# Fitting a nanobody to a UPF0102 protein

The target was the UPF0102 protein SAMN05192585_1197 from Eubacteriales, or possibly one domain of it: MRETGNKGEGYAAEYLKNNGYNTLARNYSSRYGEVDIIASKDEFIVFVEVKTRNSRCAYSPREAVDIAKMRKITKTALCYLQEHPSTLQPRFDVIEIVTKANEPFSVLSCDHIINAFDSVL

The starting binder was a nanobody (VHH): QVQLVESGGGLVQAGGSLRLSCAASRRTSEKYTMAWFRQAPGKEREFVAKIIALLDSTTYGDSVKGRFTISRDNAEYLVYLQMDSLKPEDTAVYYCAARNVFNTIDTAESAKYWGQGTQVTVSS

Predicted structure:
Amino acid sequence: MRETGNKGEGYAAEYLKNNGYNTLARNYSSRYGEVDIIASKDEFIVFVEVKTRNSRCAYSPREAVDIAKMRKITKTALCYLQEHPSTLQPRFDVIEIVTKANEPFSVLSCDHIINAFDSVL
Amino acid sequence: QVQLVESGGGLVQAGGSLRLSCAASRRTSEKYTMAWFRQAPGKEREFVAKIIALLDSTTYGDSVKGRFTISRDNAEYLVYLQMDSLKPEDTAVYYCAARNVFNTIDTAESAKYWGQGTQVTVSS
């Protein structure tokens, strides 16, 4: 689980770099929670949650970012911005990665959901 | 848009206490960092204190740390500045200020919304 999640996060970070994002931080932690990737592009500073699942979970409920998680991500983003002031517009994204079941890490899809949620304030 | 109105200023003897209030036209708890600044005659506006309700975070300027306390009411329309152990050098016009919580408010240039100010005079 942690090894698959780490590889998914690494894949997402590379995907963002290849799409013109500048990585500002990875695995940024606060006492409220974590943000997997913090990146910038154009006028945005983007706080990214990476979700990795395998294709074998065809009838598992799709895991959503619930309001409690959104609030934790929002609070952690505020902590980052207090330490690293920015004039860029905050944005909250999700990257969903689906991997092939029962295989070494192999990506079937990578879906970048821009503006996946508004800040929970 | 938020409108801010300060009250509670006045004349007080050194060593005394005073509590300032800032009334906001909107709830301030999770959308704004709320702050107090002050301006003595002939000086620039100086940061005094700020509160970020979402983070349960308060920050103070070095000259007031340990003597002043920023707080807010449960209804989230009032911000207070409790000023204890007042000194003549605390004499100033005190301003309530606000900015969107995603931005810092550490200098007068960083504040977006301002009140009209309330005078505090500390006599020796």

The site centred on a helical stretch of the target carrying Lys75, Leu78, Cys79, Leu81 and Gln82. Around it lay the loop residues Arg31, Tyr32 and Pro85, the strand residues Pro90 and Phe92, and a tail ending in Leu121. The nanobody reached this surface with all three of its binding loops, CDR1, CDR2 and CDR3. Residues are numbered sequentially along each chain, without an antibody numbering scheme.

All structures and binding effects here came from computational prediction, with none measured in a laboratory. Each mutant was built on the running best and compared with it.

## CDR1 and CDR2 along the helix

The first mutant combined Glu30Ala, Leu55Ser and Thr104Pro, and its predicted binding was reduced. The binder's Glu30 had formed a salt bridge with target Arg71 and touched Leu121. Its Leu55 had rested against target Tyr32, Lys75, Leu78 and Cys79, with backbone hydrogen bonds to Arg31 and Tyr32, while Thr104 in CDR3 had met Pro85. The mutant could not be placed reliably. Exchanging a well-surrounded leucine for a small polar serine was a plausible cost, but the three effects could not be separated.

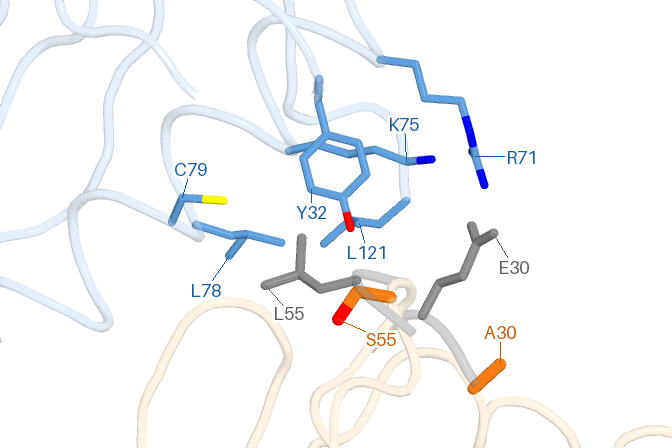
Leu55Ser and Glu30Ala laid onto the earlier pose near target Tyr32, Arg71, Leu78 and Leu121, with old side chains gray, new ones orange and target residues blue. Throughout, dashed lines are the polar contacts of just the one model drawn; the description keeps to bonds found in a majority of the models.

With Glu30Met alone, predicted affinity fell. Methionine is long and flexible but has no charge to pair with target Arg71, and no dependable pose emerged. Either the lost charge or a poor fit of the new side chain could have been responsible.

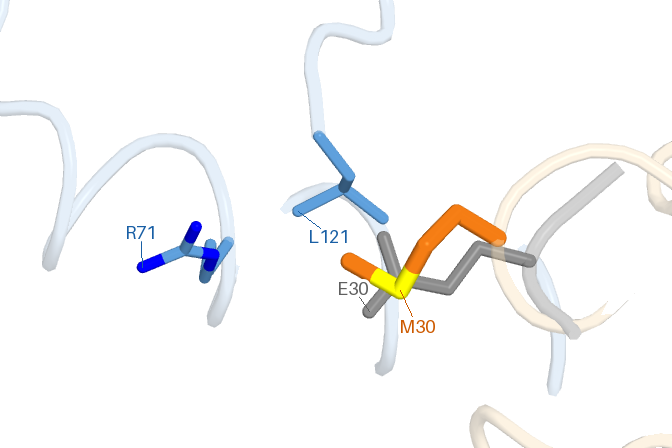
Glu30Met beside target Arg71 and Leu121.

Ile52Arg, in CDR2, weakened the modelled interaction. The isoleucine had leaned on Gln82 of the target helix, and with arginine the binding position became uncertain. A long, charged side chain probably suited this spot less than a compact hydrophobic one.

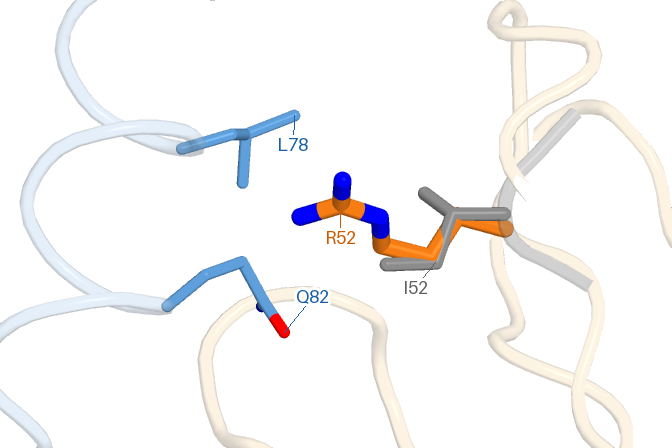
Ile52Arg laid onto the earlier pose, with target Leu78 and Gln82.

## CDR3 and its surroundings

Phe102Ser scored below the running best, still the starting design, in predicted binding. The binder's phenylalanine had sat among target Leu78, Leu81, Pro90, Phe92, Ser119 and Leu121, a largely hydrophobic pocket where helix, strand and tail met. Serine would leave most of that space unfilled, which likely explained why the mutant had no clear pose.

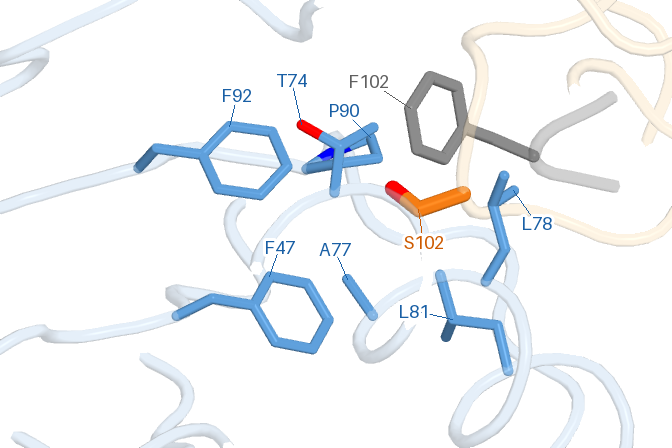
Phe102Ser among target residues including Leu78, Leu81, Pro90 and Phe92.

Predicted affinity dropped when Lys31Leu and Thr33Val in CDR1 were combined with Ile105Gly in CDR3. None of the original residues had touched the target consistently, yet the mutant lacked a reliable placement. The contacts did not explain this, though a change in loop shape or flexibility was possible.

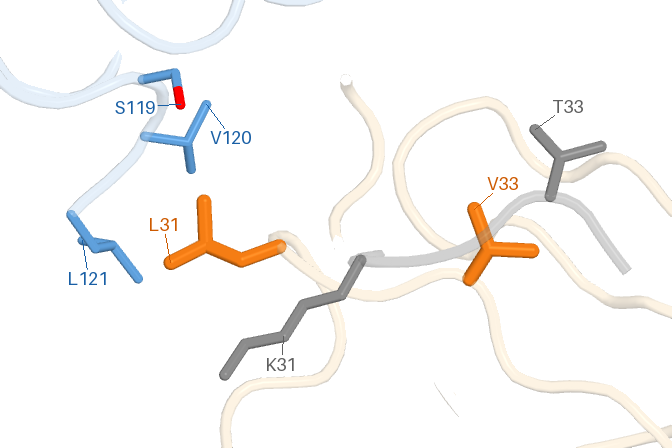
Lys31Leu and Thr33Val, with target Ser119, Val120 and Leu121.

Thr104Val improved predicted binding. Threonine had touched target Pro85, and valine kept that contact while also meeting Gln82. The two side chains have nearly the same shape, with a methyl in valine where threonine has a hydroxyl. The gain therefore suggested that this spot at the end of the helix preferred a nonpolar surface. This mutant became the running best.

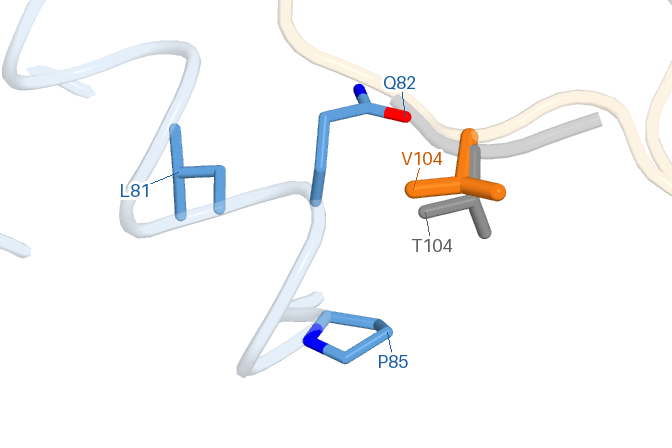
Thr104Val next to target Leu81, Gln82 and Pro85.

Asp106Asn left predicted binding essentially unchanged. Neither side chain made lasting contact with the target, so removing this charge seemed to matter little. Asp106 stayed.

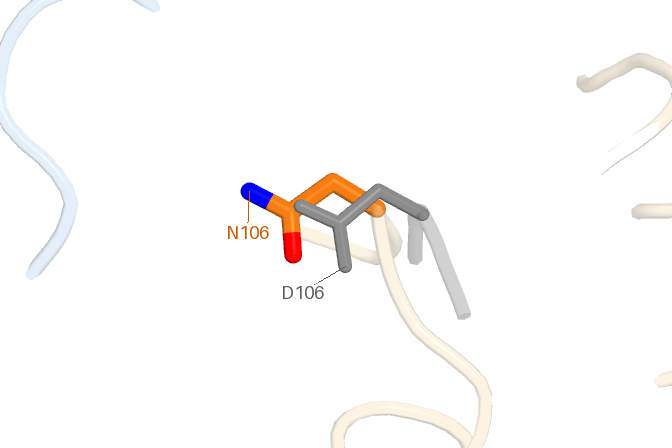
Asp106Asn, with no target residue close enough to be drawn.

The modelled interaction got weaker with Ile52Leu, Phe102Leu and Asn103Phe together. Binder Ile52 had lain against target Gln82, Phe102 had occupied the pocket, and Asn103 had only grazed Ser86. All the new residues were hydrophobic, but no convincing pose resulted. Leucine may have filled the pocket less well than a flat aromatic ring, although either of the other substitutions could have contributed.

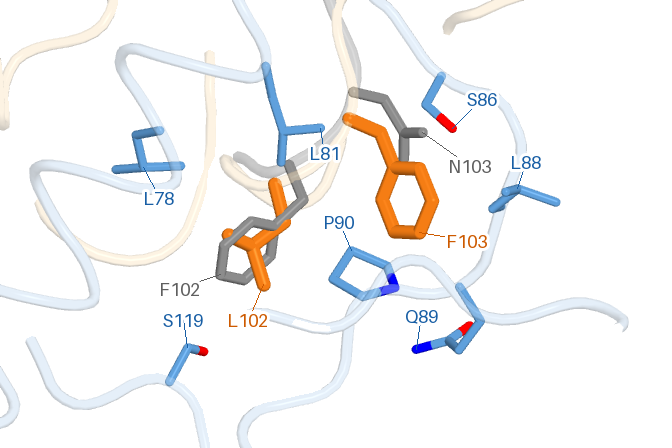
Phe102Leu and Asn103Phe near target Leu78, Leu81, Ser86, Leu88 and Pro90.

A mutant carrying Leu54Lys, Phe102Tyr and Asn103Trp scored far below the running best in predicted binding. Binder Leu54 had rested on target Lys75 and Leu78, so a lysine there could have brought like charges together. Tyrosine added a hydroxyl to the ring that had filled the hydrophobic pocket, and tryptophan added considerable bulk where Asn103 had brushed Ser86. With the pose unresolved and three changes at once, these remained only possible causes.

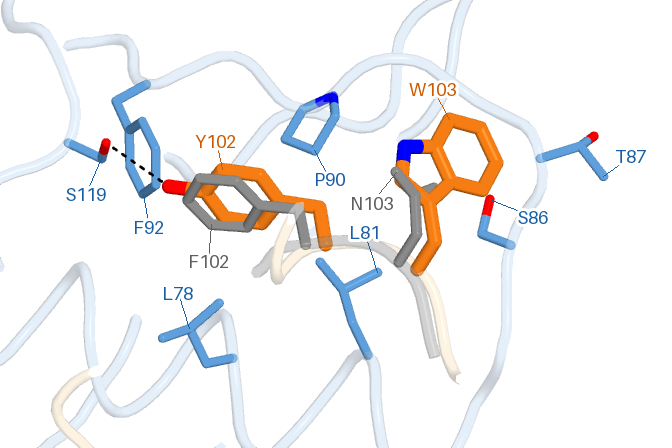
Phe102Tyr and Asn103Trp near target Leu78, Leu81, Ser86, Pro90 and Phe92.

Val104Asp lowered predicted affinity. Valine's contacts with target Gln82 and Pro85 gave way to an uncertain placement. A carboxylate is costly to pull out of water without a charged partner, and the result fitted the earlier pattern: nonpolar valine fared better here than polar threonine or charged aspartate.

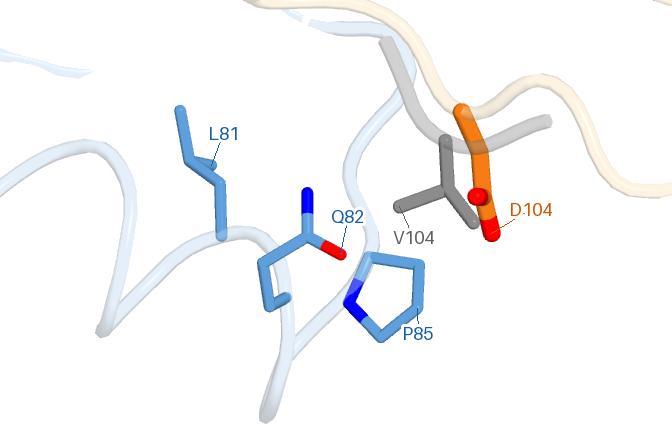
Val104Asp next to target Leu81, Gln82 and Pro85.

## The loops on either side of the helix

Back in CDR2, Leu55Val sharply reduced predicted binding. In the running best, the leucine had nestled against target Tyr32, Lys75 and Leu78 while its backbone bonded to Arg31 and Tyr32. The mutant gave no trustworthy pose. Valine is also hydrophobic, but it is shorter and branches closer to the backbone, so reach and shape probably mattered here.

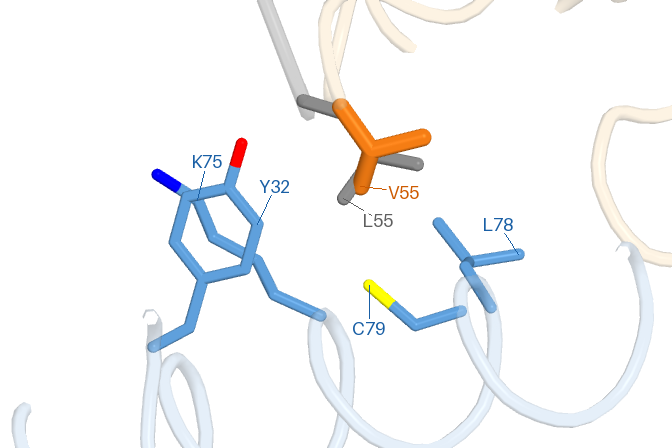
Leu55Val among target Tyr32, Lys75, Leu78 and Cys79.

With Asn103Tyr in CDR3, predicted affinity rose substantially. Where asparagine had just skimmed target Ser86, tyrosine lay against Thr87 and made a hydrogen bond to the backbone of Leu88. Tyrosine offers a broad ring with a hydroxyl at its tip, a combination that seemed well suited to a loop with accessible backbone groups. The earlier phenylalanine and tryptophan at this position had come with other substitutions, so they could not show whether a ring alone would do. This mutant became the running best.

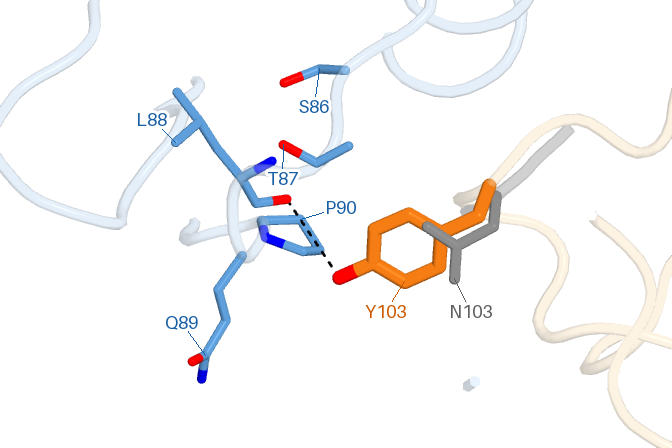
Asn103Tyr alongside the target stretch from Ser86 to Pro90.

Tyr103Val made the modelled interaction much weaker. Valine kept no stable hold on the target, losing both the Thr87 contact and the bond to Leu88. The neighbouring binder Phe102 also lost a contact it had been making with target Thr74. The short side chain apparently could not reach the loop, and it had no polar group to offer the backbone.

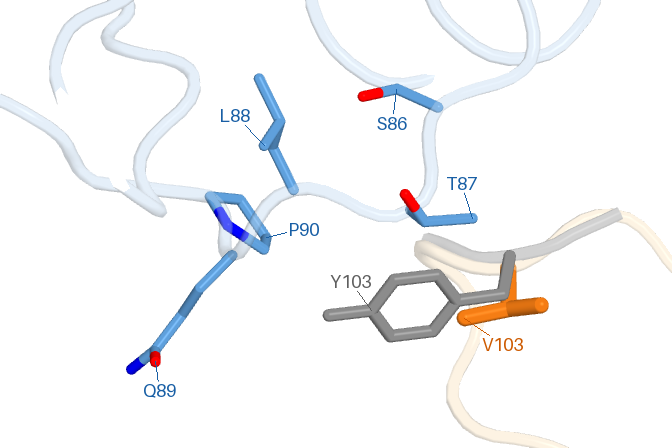
Tyr103Val alongside target Ser86, Thr87, Leu88, Gln89 and Pro90.

Combining Leu55Val, Asp56Gln and Tyr103Leu reduced predicted binding by a wide margin. This time binder Val55 kept leucine's backbone bonds and side-chain partners, though the overall pose shifted. Gln56 brushed target Arg31 and Tyr32, where aspartate had brushed only Arg31. Leu103 made no persistent contact, and Val104 lost touch with target Gln82. The result agreed with the single valine substitutions at 55 and 103, but the loss could not be assigned to one change.

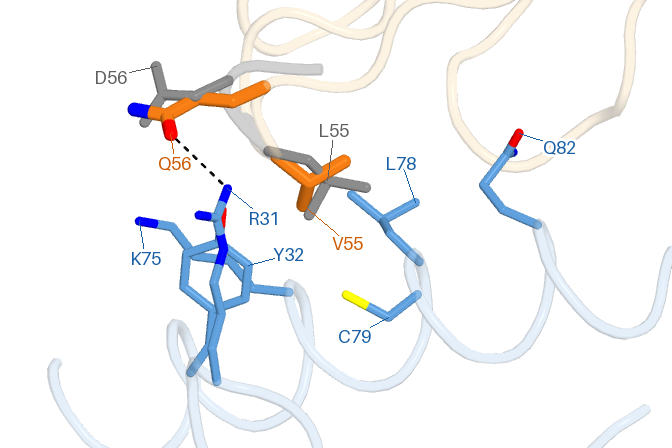
Leu55Val and Asp56Gln near target Arg31, Tyr32, Lys75 and Leu78.

## CDR1 and the target's tail

The mutant with Glu30Ser, Ile105Leu and Lys112Glu scored above the running best in predicted binding. Binder Ser30 gave up the salt bridge with target Arg71 and touched Leu121 instead. Positions 105 and 112 had no regular target contact before or after, and Phe102 lost its contact with target Thr74. The contacts did not clearly account for the gain, and no substitution could be credited alone. The salt bridge was evidently dispensable in this combination, so the earlier Glu30Met result may have reflected methionine's fit as much as the missing charge. All three substitutions were kept.

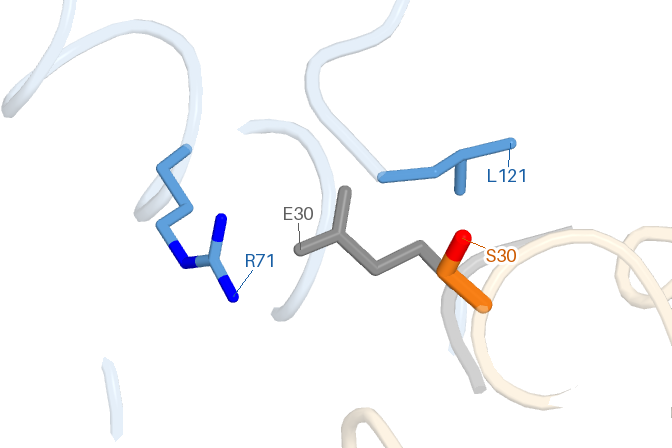
Glu30Ser beside target Arg71 and Leu121.

## The whole interface

That last mutant was the best overall, carrying Glu30Ser, Asn103Tyr, Thr104Val, Ile105Leu and Lys112Glu. Its predicted binding was far better than that of the starting design, and its interface was modelled with confidence.

The final sequence was: QVQLVESGGGLVQAGGSLRLSCAASRRTSSKYTMAWFRQAPGKEREFVAKIIALLDSTTYGDSVKGRFTISRDNAEYLVYLQMDSLKPEDTAVYYCAARNVFYVLDTAESAEYWGQGTQVTVSS

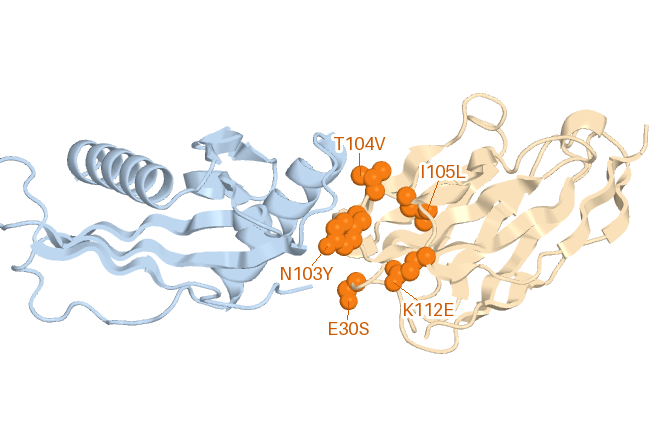
The final complex, with the target pale blue, the binder pale orange and the side chains that differ from the start as orange spheres.

The predictions favored three adjacent CDR3 residues with distinct jobs: a phenylalanine at 102 filling the pocket around target Leu78, Leu81, Pro90 and Phe92, a tyrosine at 103 reaching Thr87 and the Leu88 backbone, and a small nonpolar valine at 104 against Gln82 and Pro85. In CDR2 they favored leucine at 55, between target Tyr32 and the helix, and isoleucine at 52 against Gln82.

The best design also retained binder Leu54 against target Lys75 and Leu121, Val101 against Leu78 and Leu121, and a hydrogen bond from Lys50 to Gln82, though none of these was tested alone. At position 30, serine was compatible with the best predicted binding, while methionine was disfavored.

The predictions argued against a small polar residue at 102, a shorter branched one at 55, and charged replacements such as arginine at 52 or aspartate at 104. They also disfavored an aliphatic residue in place of Tyr103. Hydrophobic side chains suited much of this modelled site, provided each had the length and shape for its position.